The target is methylated-DNA--protein-cysteine methyltransferase from Marseilla massiliensis.

Target sequence: MSTSSNIAIVSYQSPCGKLLLGAFDGRLCLCAWARELHPGRAQASLERRLGVGACEMASPVTTEAALQLDEYFAGNRVAFTVPLMLVGTEFQQEVWRQLMSVPYGHTVSYGCLAQLLGRSGASRAVANANGANPVSIFVPCHRVVGADGSLTGYAGGIDAKRFLLGVEGRANL

Starting minibinder: SMEEENEKIKKEFRKEFKEVLKSFGGEPSEEKEKVIKEFKDAIKLLKKTDFGEDLEPPELKKLIKEELEELKKKKEKLQ

Folding the sequences together gives this model.
């Protein structure tokens, strides 16, 4: 009761869609597209797993995350320093941590990501975990593409994924 | 319960992966060993208790079934 913190959530307007930023215990635990395929699924999972509710309020972590996103979309940031809390199954966390090794401006296939995890026989399970990423952009699930370069399977939709890759591609020019 | 049904699904598919793994024959090769490792890795993932706990049973079943079929295709290409 006295430690019943809530997940502090604010909206962020990006050039390619509205995001919800959420923080708990001094860490960013949510960056979700407001119009994703399963609206509110990431937030509901967080609330269930953390045993807390959410409320609309500013916090130091979400304020810093928004500033870093401003820099990212301006083409002036290639790495984030906001502390993250990755809430999910052990397998999901394994996949999300591996995603953070994919460099800015680069992409990998779902099969390659599975190989990096030592789980080459589980590429579809890896793709499923990639799509369940609760902290979009900061955990770069947009950098995973089909073996043929296809952009399917992104929670924020193909247009947002293409936009993010475009931002990162300009920096490589 | 969802948890009980998901564990039953994982147990049944572990058996299917193991049966296909037992059917490998012929001469050893680097390509064959890679596919064998993929089957072993899939079996290990299905032993994890929290794997798939956020999926409804039909979603989990479809995911695992598709993975099995993909690996079977890789095995067939070895011949």
């Amino acid at each position: 009761m006295s430690t019943s913190s809530n997940i502090a959530i604010v909206s962020y307007q990006s050039p390619c869609g509205k995001l919800l930023l959420g923080a708990f215990d001094g860490r960013l635990c949510l960056c979700a597209w407001a119009r994703e395929l399963h609206p509110g699924r990431a937030q509901a999972s967080l609330e269930r797993r953390l045993g807390v509710g959410a409320c609309e309020m500013a916090s130091p972590v979400t304020t810093e995350a928004a500033l870093q996103l401003d820099e990212y979309f301006a083409g002036n940031r290639v790495a984030f320093t906001v502390p993250l809390m990755l809430v999910g199954t052990e397998f999901q966390q394994e996949v999300w941590r591996q995603l953070m090794s994919v460099p800015y401006g680069h992409t990998v296939s779902y099969g390659c990501l599975a190989q990096l995890l030592g789980r080459s026989g589980a590429s579809r399970a890896v793709a499923n975990a990639n799509g369940a990423n609760p902290v979009s952009i900061f955990v770069p699930c947009h950098r995973v593409v089909g073996a043929d370069g296809s952009l399917t399977g992104y929670a924020g939709g193909i247009d947002a994924k293409r936009f993010l890759l475009g931002v990162e591609g300009r920096a490589n020019l | 319960s969802m948890e009980e049904e998901n564990e039953k699904i994982k147990k049944e598919f572990r058996k299917e992966f193991k049966e296909v793994l037992k059917s490998f024959g012929g001469e050893p090769s680097e390509e064959k060993e890679k596919v064998i490792k993929e089957f072993k890795d899939a079996i290990k993932l299905l032993k994890k208790t929290d794997f798939g706990e956020d999926l409804e049973p039909p979603e989990l079943k479809k995911l695992i079934k598709e993975e099995l079929e993909e690996l079977k295709k890789k095995k067939e290409k070895l011949q």

All structures and binding outcomes here are computed predictions, not measurements.

## Variant 1: positions 41 and 48

Changing the binder's Asp41 to Glu and Lys48 to Glu lowers predicted binding relative to the starting design, which remains the template for further changes. Asp41 only grazes the target's Gly118 and Arg119, while Lys48 forms a salt bridge with its Glu90. Reversing that charge may replace attraction with repulsion, but the variant cannot be placed reliably on the target.

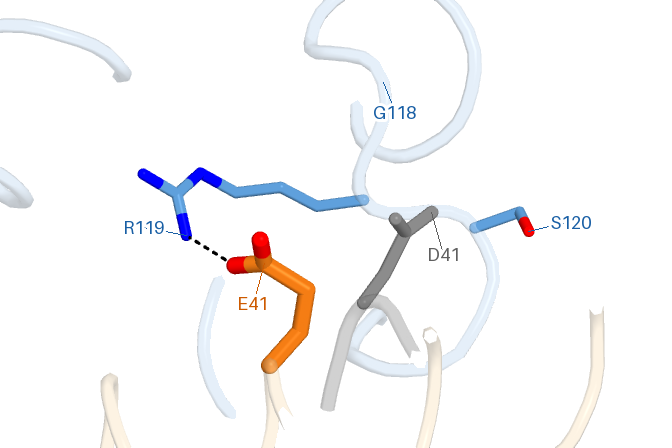
Asp41 to Glu beside the target's Gly118, Arg119 and Ser120, with the old side chain gray, the new one orange and target residues blue. These views use one predicted model apiece and draw its polar contacts as dashes; the discussion ignores those that don't recur across predictions.

## Variant 2: positions 17 and 66

For Phe17 to Met with Glu66 to Asp, the predicted result is a large loss, with no dependable bound structure. Phe17, in the first helix, makes no lasting target contact. Glu66, in the third, lies against the target's Arg124 and pairs with its charge. Aspartate is one carbon shorter and may not reach.

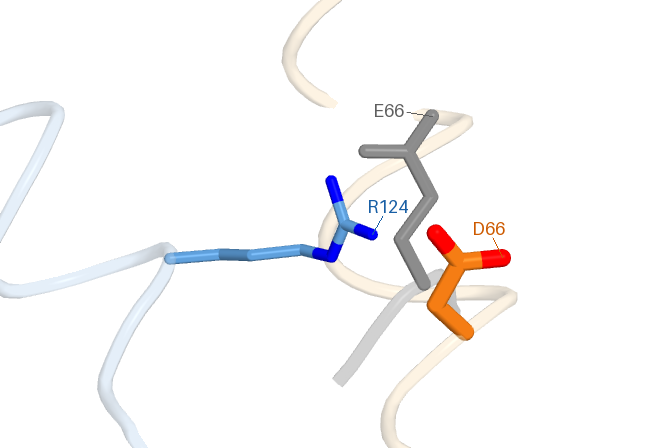
Glu66 to Asp beside the target's Arg124.

## Variant 3: positions 50 and 66

Asp50 to Glu and Glu66 to Ala together weaken modelled binding sharply, leaving the pose uncertain. Asp50, in a binder loop, rests on the target's Thr89 and hydrogen-bonds to the backbone of Glu90. A longer side chain could misalign that bond, and alanine cannot form the salt bridge to the target's Arg124.

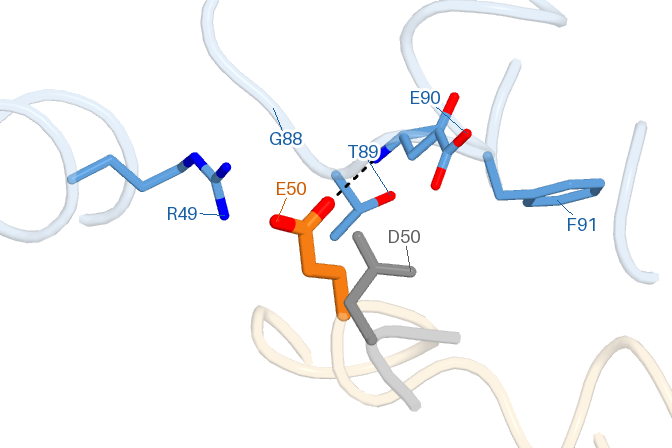
Asp50 to Glu near the target's Thr89, Glu90 and Phe91.

## Variant 4: positions 51 and 55

Against the template, Phe51 to Val with Leu55 to Tyr ranks far lower for predicted binding. In the binder's loop, Phe51 covers the target's Phe91 and Ala125, while Leu55 just brushes its Asn128. No reliable complex emerges, but valine plausibly covers too little of that nonpolar patch, and tyrosine may fit poorly.

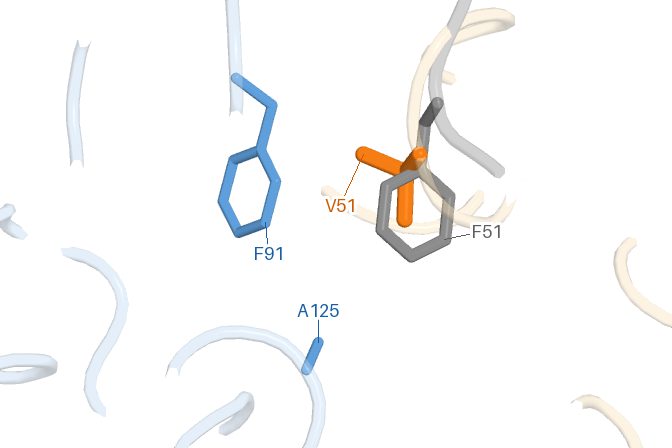
Phe51 to Val beside the target's Phe91 and Ala125.

## Variant 5: positions 45 and 59

With Leu45 to Arg and Glu59 to Asp, the computed result is a large loss and an unresolved pose. The binder's Leu45, in the second helix, leans on the target's Phe91, and its Glu59 pairs with the target's Arg41. Putting a charge into a nonpolar contact and shortening a salt-bridge partner could each be costly.

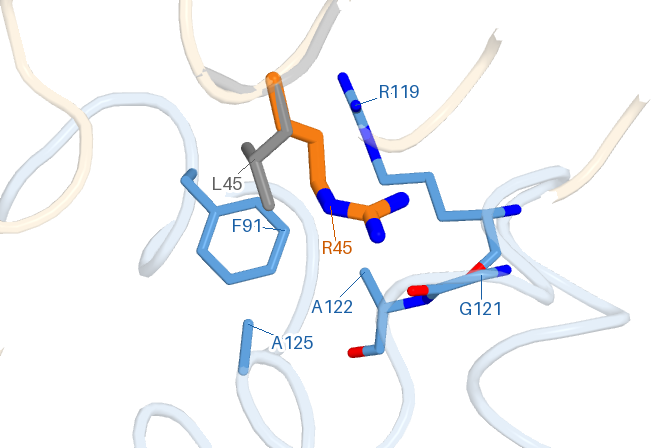
Leu45 to Arg, overlaid on the template's pose, near the target's Phe91, Arg119 and Ala125.

## Variant 6: positions 50 and 71

Asp50 to Asn and Leu71 to Phe bring a steep fall in predicted binding, with no trustworthy placement. Asparagine removes a negative charge near the target's Glu90, which looks helpful, but may alter the hydrogen bond to that residue's backbone. Leu71 sits against the target's Gly121, where an aromatic ring may be too bulky.

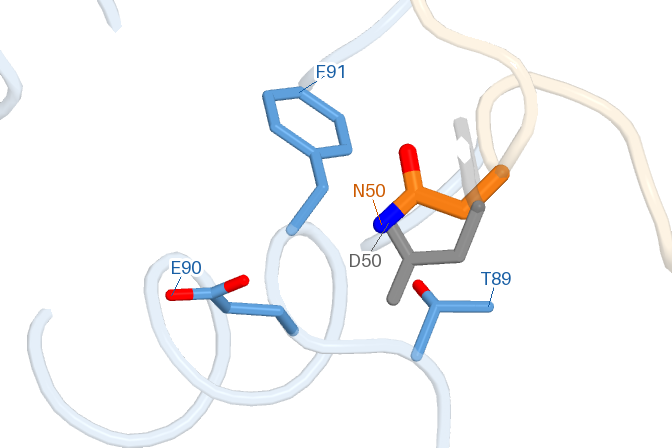
Asp50 to Asn beside the target's Thr89, Glu90 and Phe91.

## Variant 7: positions 43 and 70

Ile43 to Leu with Glu70 to Asp ranks far above the template for predicted binding, and both changes carry forward. Position 43, in the second helix, has no steady target contact either way. Glu70 forms a salt bridge with the target's Arg124; Asp70 keeps it and also packs against that arginine. The snugger fit may explain the gain, though Leu43 could contribute indirectly.

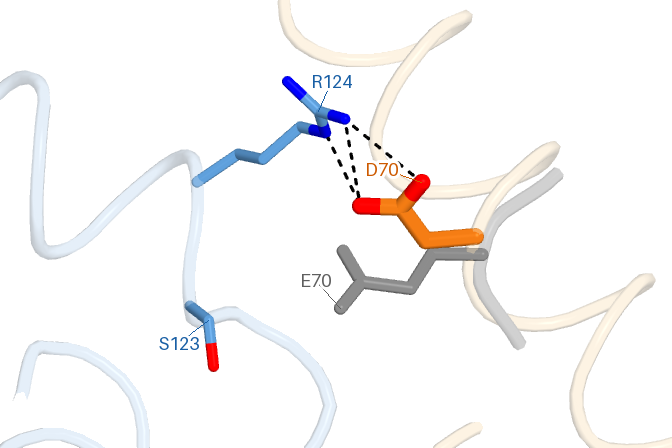
Glu70 to Asp beside the target's Ser123 and Arg124.

## Variant 8: positions 55 and 70

For Leu55 to Lys with Asp70 to Leu, the prediction is a large loss relative to the new template, and the pose is unclear. Leu55 now rests on the target's Asn128, and lysine would bring positive charge near the target's Arg41. Leucine at 70 cannot keep the salt bridge to the target's Arg124. Either could be responsible.

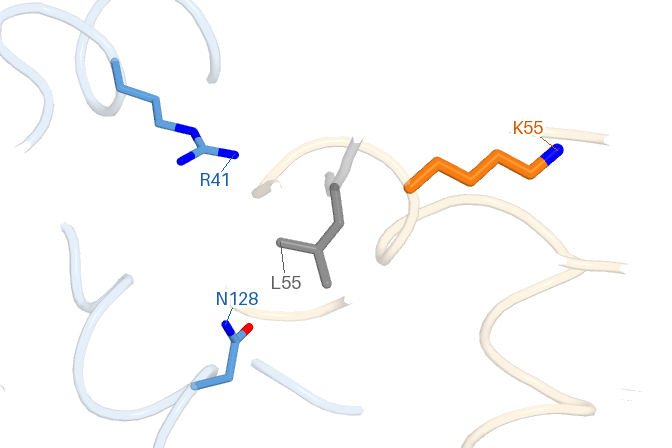
Leu55 to Lys, overlaid on the template's pose, near the target's Arg41 and Asn128.

## Variant 9: positions 17 and 71

Phe17 to Tyr and Leu71 to Ile improve modelled binding, and this variant becomes the template. Neither residue at 17 steadily touches the target. Leu71 by now only skims the target's Gly121, whereas Ile71 packs against it. Isoleucine branches closer to its backbone, which may suit the flat surface a glycine offers, but its effect cannot be separated from Tyr17's.

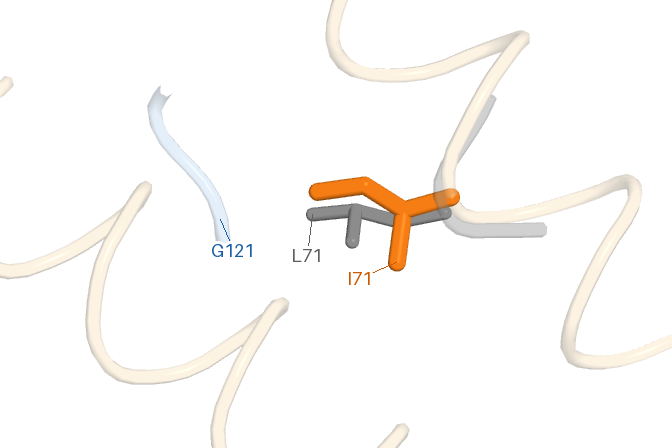
Leu71 to Ile beside the target's Gly121.

## Variant 10: positions 59 and 67

Compared with the template, Glu59 to Tyr with Glu67 to Tyr ranks far lower for predicted binding and finds no reliable pose. Glu67 packs on the target's Gly121, Ala122 and Arg124 and hydrogen-bonds to the backbone of Ser123, Arg124 and Ala125. These three begin a helix, where exposed amide groups welcome a carboxylate. Tyrosine probably cannot substitute there, nor in Glu59's salt bridge with the target's Arg41.

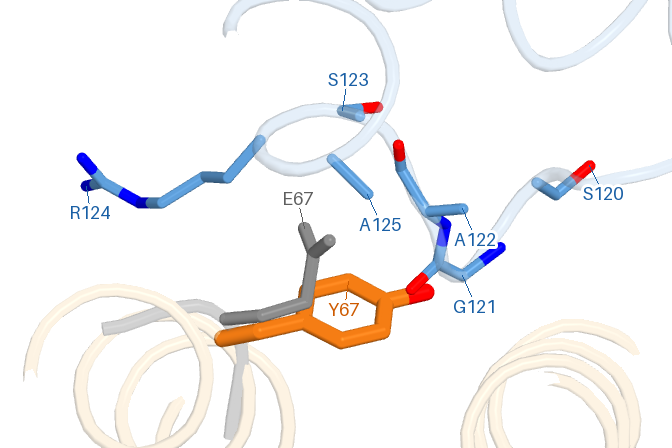
Glu67 to Tyr, overlaid on the template's pose, beside the target's Ser120 through Ala125.

## Variant 11: positions 17 and 70

For Tyr17 to Phe with Asp70 to Glu, the computed result is a large loss. Position 17 stays off the interface, while Glu70 retains the salt bridge to the target's Arg124 but loses the packing. This mirrors variant 7, and Leu43 is still present, so aspartate's closer fit seems to matter, although position 17 may share the effect.

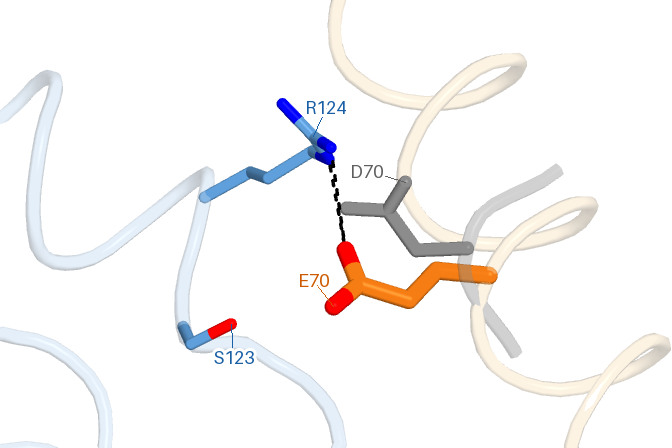
Asp70 to Glu beside the target's Ser123 and Arg124.

## Variant 12: positions 38 and 45

Glu38 to Phe and Leu45 to Ala greatly reduce predicted binding, leaving the complex undefined. Glu38, in the second helix, lies on the target's Ser120 and Gly121, a loop that may not accommodate a ring. Alanine at 45 is probably too small to reach the target's Phe91.

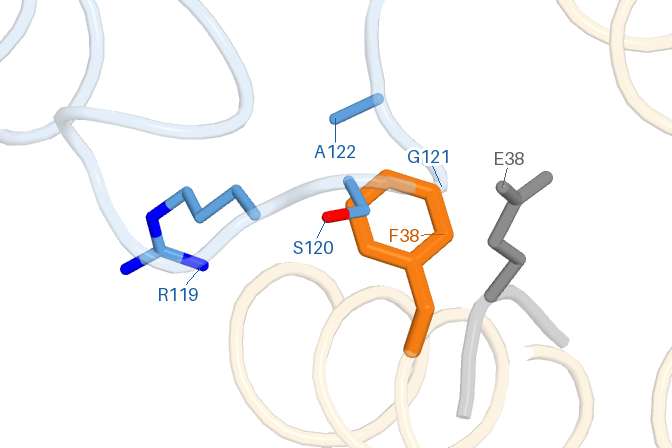
Glu38 to Phe, overlaid on the template's pose, beside the target's Arg119 through Ala122.

## Variant 13: positions 42 and 66

Ala42 to Pro with Glu66 to Leu ranks far below the template for modelled binding, without a dependable pose. Ala42 makes only glancing contact with the target's Gly121, but it sits within a helix, which proline tends to disrupt. Leucine at 66 also gives up the charge pairing with the target's Arg124.

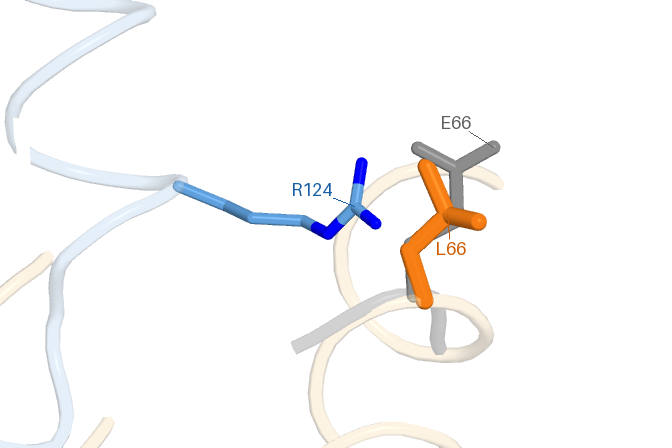
Glu66 to Leu, overlaid on the template's pose, beside the target's Arg124.

## Variant 14: positions 50 and 55

With Asp50 to Pro and Leu55 to Lys, the predicted result is a large loss and an uncertain placement. Proline constrains the binder's loop and lacks a polar side chain for the backbone of the target's Glu90. Lys55 again replaces the leucine that rests on the target's Asn128, as in variant 8, but it is never tested alone.

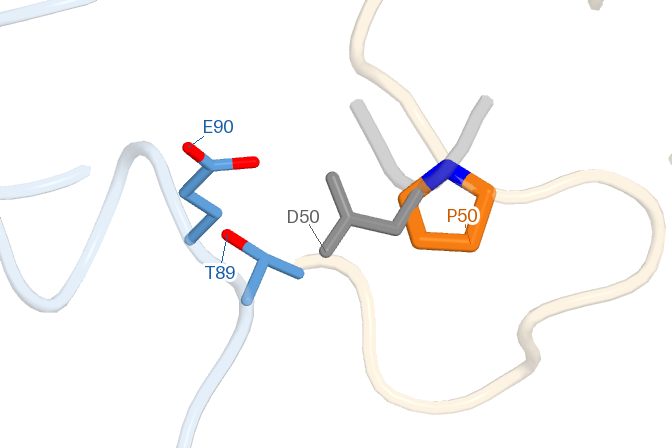
Asp50 to Pro, overlaid on the template's pose, beside the target's Thr89 and Glu90.

## Variant 15: positions 38 and 66

Glu38 to Asp and Glu66 to Arg lower computed binding markedly. Asp38 keeps the packing on the target's Ser120 and Gly121 and adds a hydrogen bond to Gly121's backbone. Arg66 still lies against the target's Arg124, but like charges replace the salt bridge, the likeliest cause of the loss.

Elsewhere, the binder's Asp41 loses its contacts with the target's Arg119 and Ser120, and Lys48 its bridge to the target's Glu90. New hydrogen bonds, from Asp54 to the target's Gln92 and from Glu67 to the target's Ala122 backbone, apparently do not compensate.

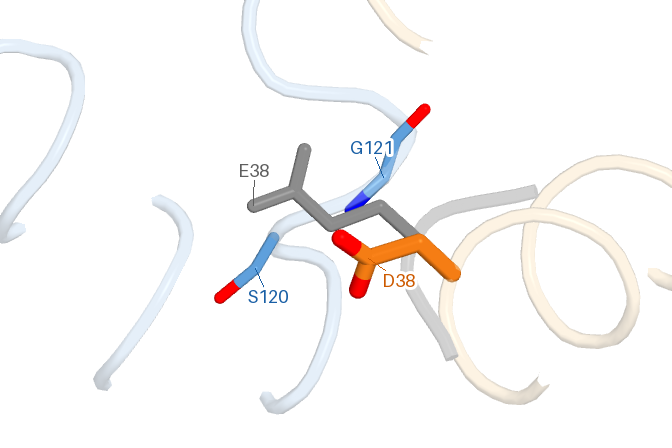
Glu38 to Asp beside the target's Ser120 and Gly121.

## Variant 16: positions 50 and 71

Asp50 to Gly with Ile71 to Gly ranks far below the template for predicted binding and yields no reliable complex. Both side chains disappear, presumably taking with them the contacts to the target's Thr89, Glu90 and Gly121. Glycine may also loosen the binder's loop and third helix.

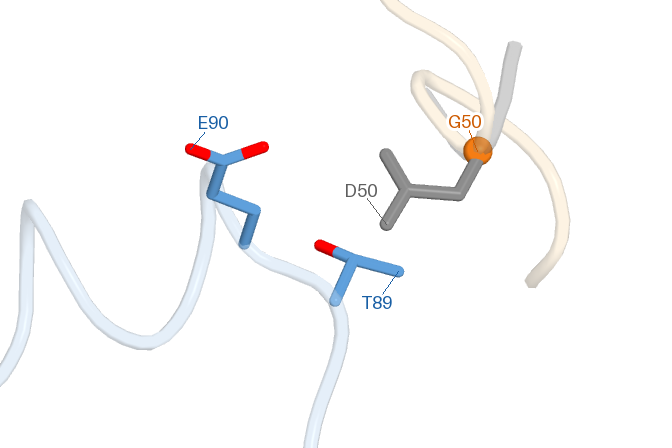
Asp50 to Gly beside the target's Thr89 and Glu90.

## The resulting design

The best design is variant 9, carrying Phe17 to Tyr, Ile43 to Leu, Glu70 to Asp and Leu71 to Ile. Its predicted binding is far better than the starting design's, and its interface is modelled with confidence.

Its sequence: SMEEENEKIKKEFRKEYKEVLKSFGGEPSEEKEKVIKEFKDALKLLKKTDFGEDLEPPELKKLIKEELEDIKKKKEKLQ

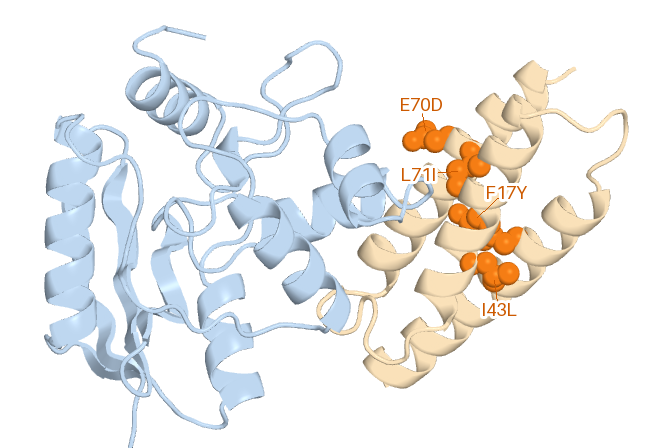
The whole complex, with the target pale blue, the binder pale orange and side chains that differ from the start as orange spheres.

## What this target wants

The predictions favor acidic side chains around the target's Arg124: glutamate at binder position 66, the shorter aspartate at 70, and glutamate at 67 to meet the backbone at the start of that helix. The binder's Glu53, Asp54 and Glu59 engage another basic patch, the target's Arg41, Arg48 and Arg49. Near the target's Glu90, the favored design has Lys48 for a salt bridge and Asp50 for a backbone hydrogen bond.

Nonpolar contacts complete the interface. The binder's Leu45 and Phe51 cover the target's Phe91, Leu55 and Leu63 meet its Asn128, and Leu63 also lies on its Arg124 and Ala125. Along the target's loop from Arg119 to Gly121, the predictions favor Glu38, Asp41 and a compact, branched Ile71.

They disfavor removing or reversing the charges facing the target's Arg124, shrinking the side chains on its Phe91, putting rings against its Gly121, replacing the binder's Asp50, and introducing proline or glycine at the interface. Because every variant pairs two changes, these preferences are inferences, best supported where a pattern recurs, as at binder positions 50, 66 and 70.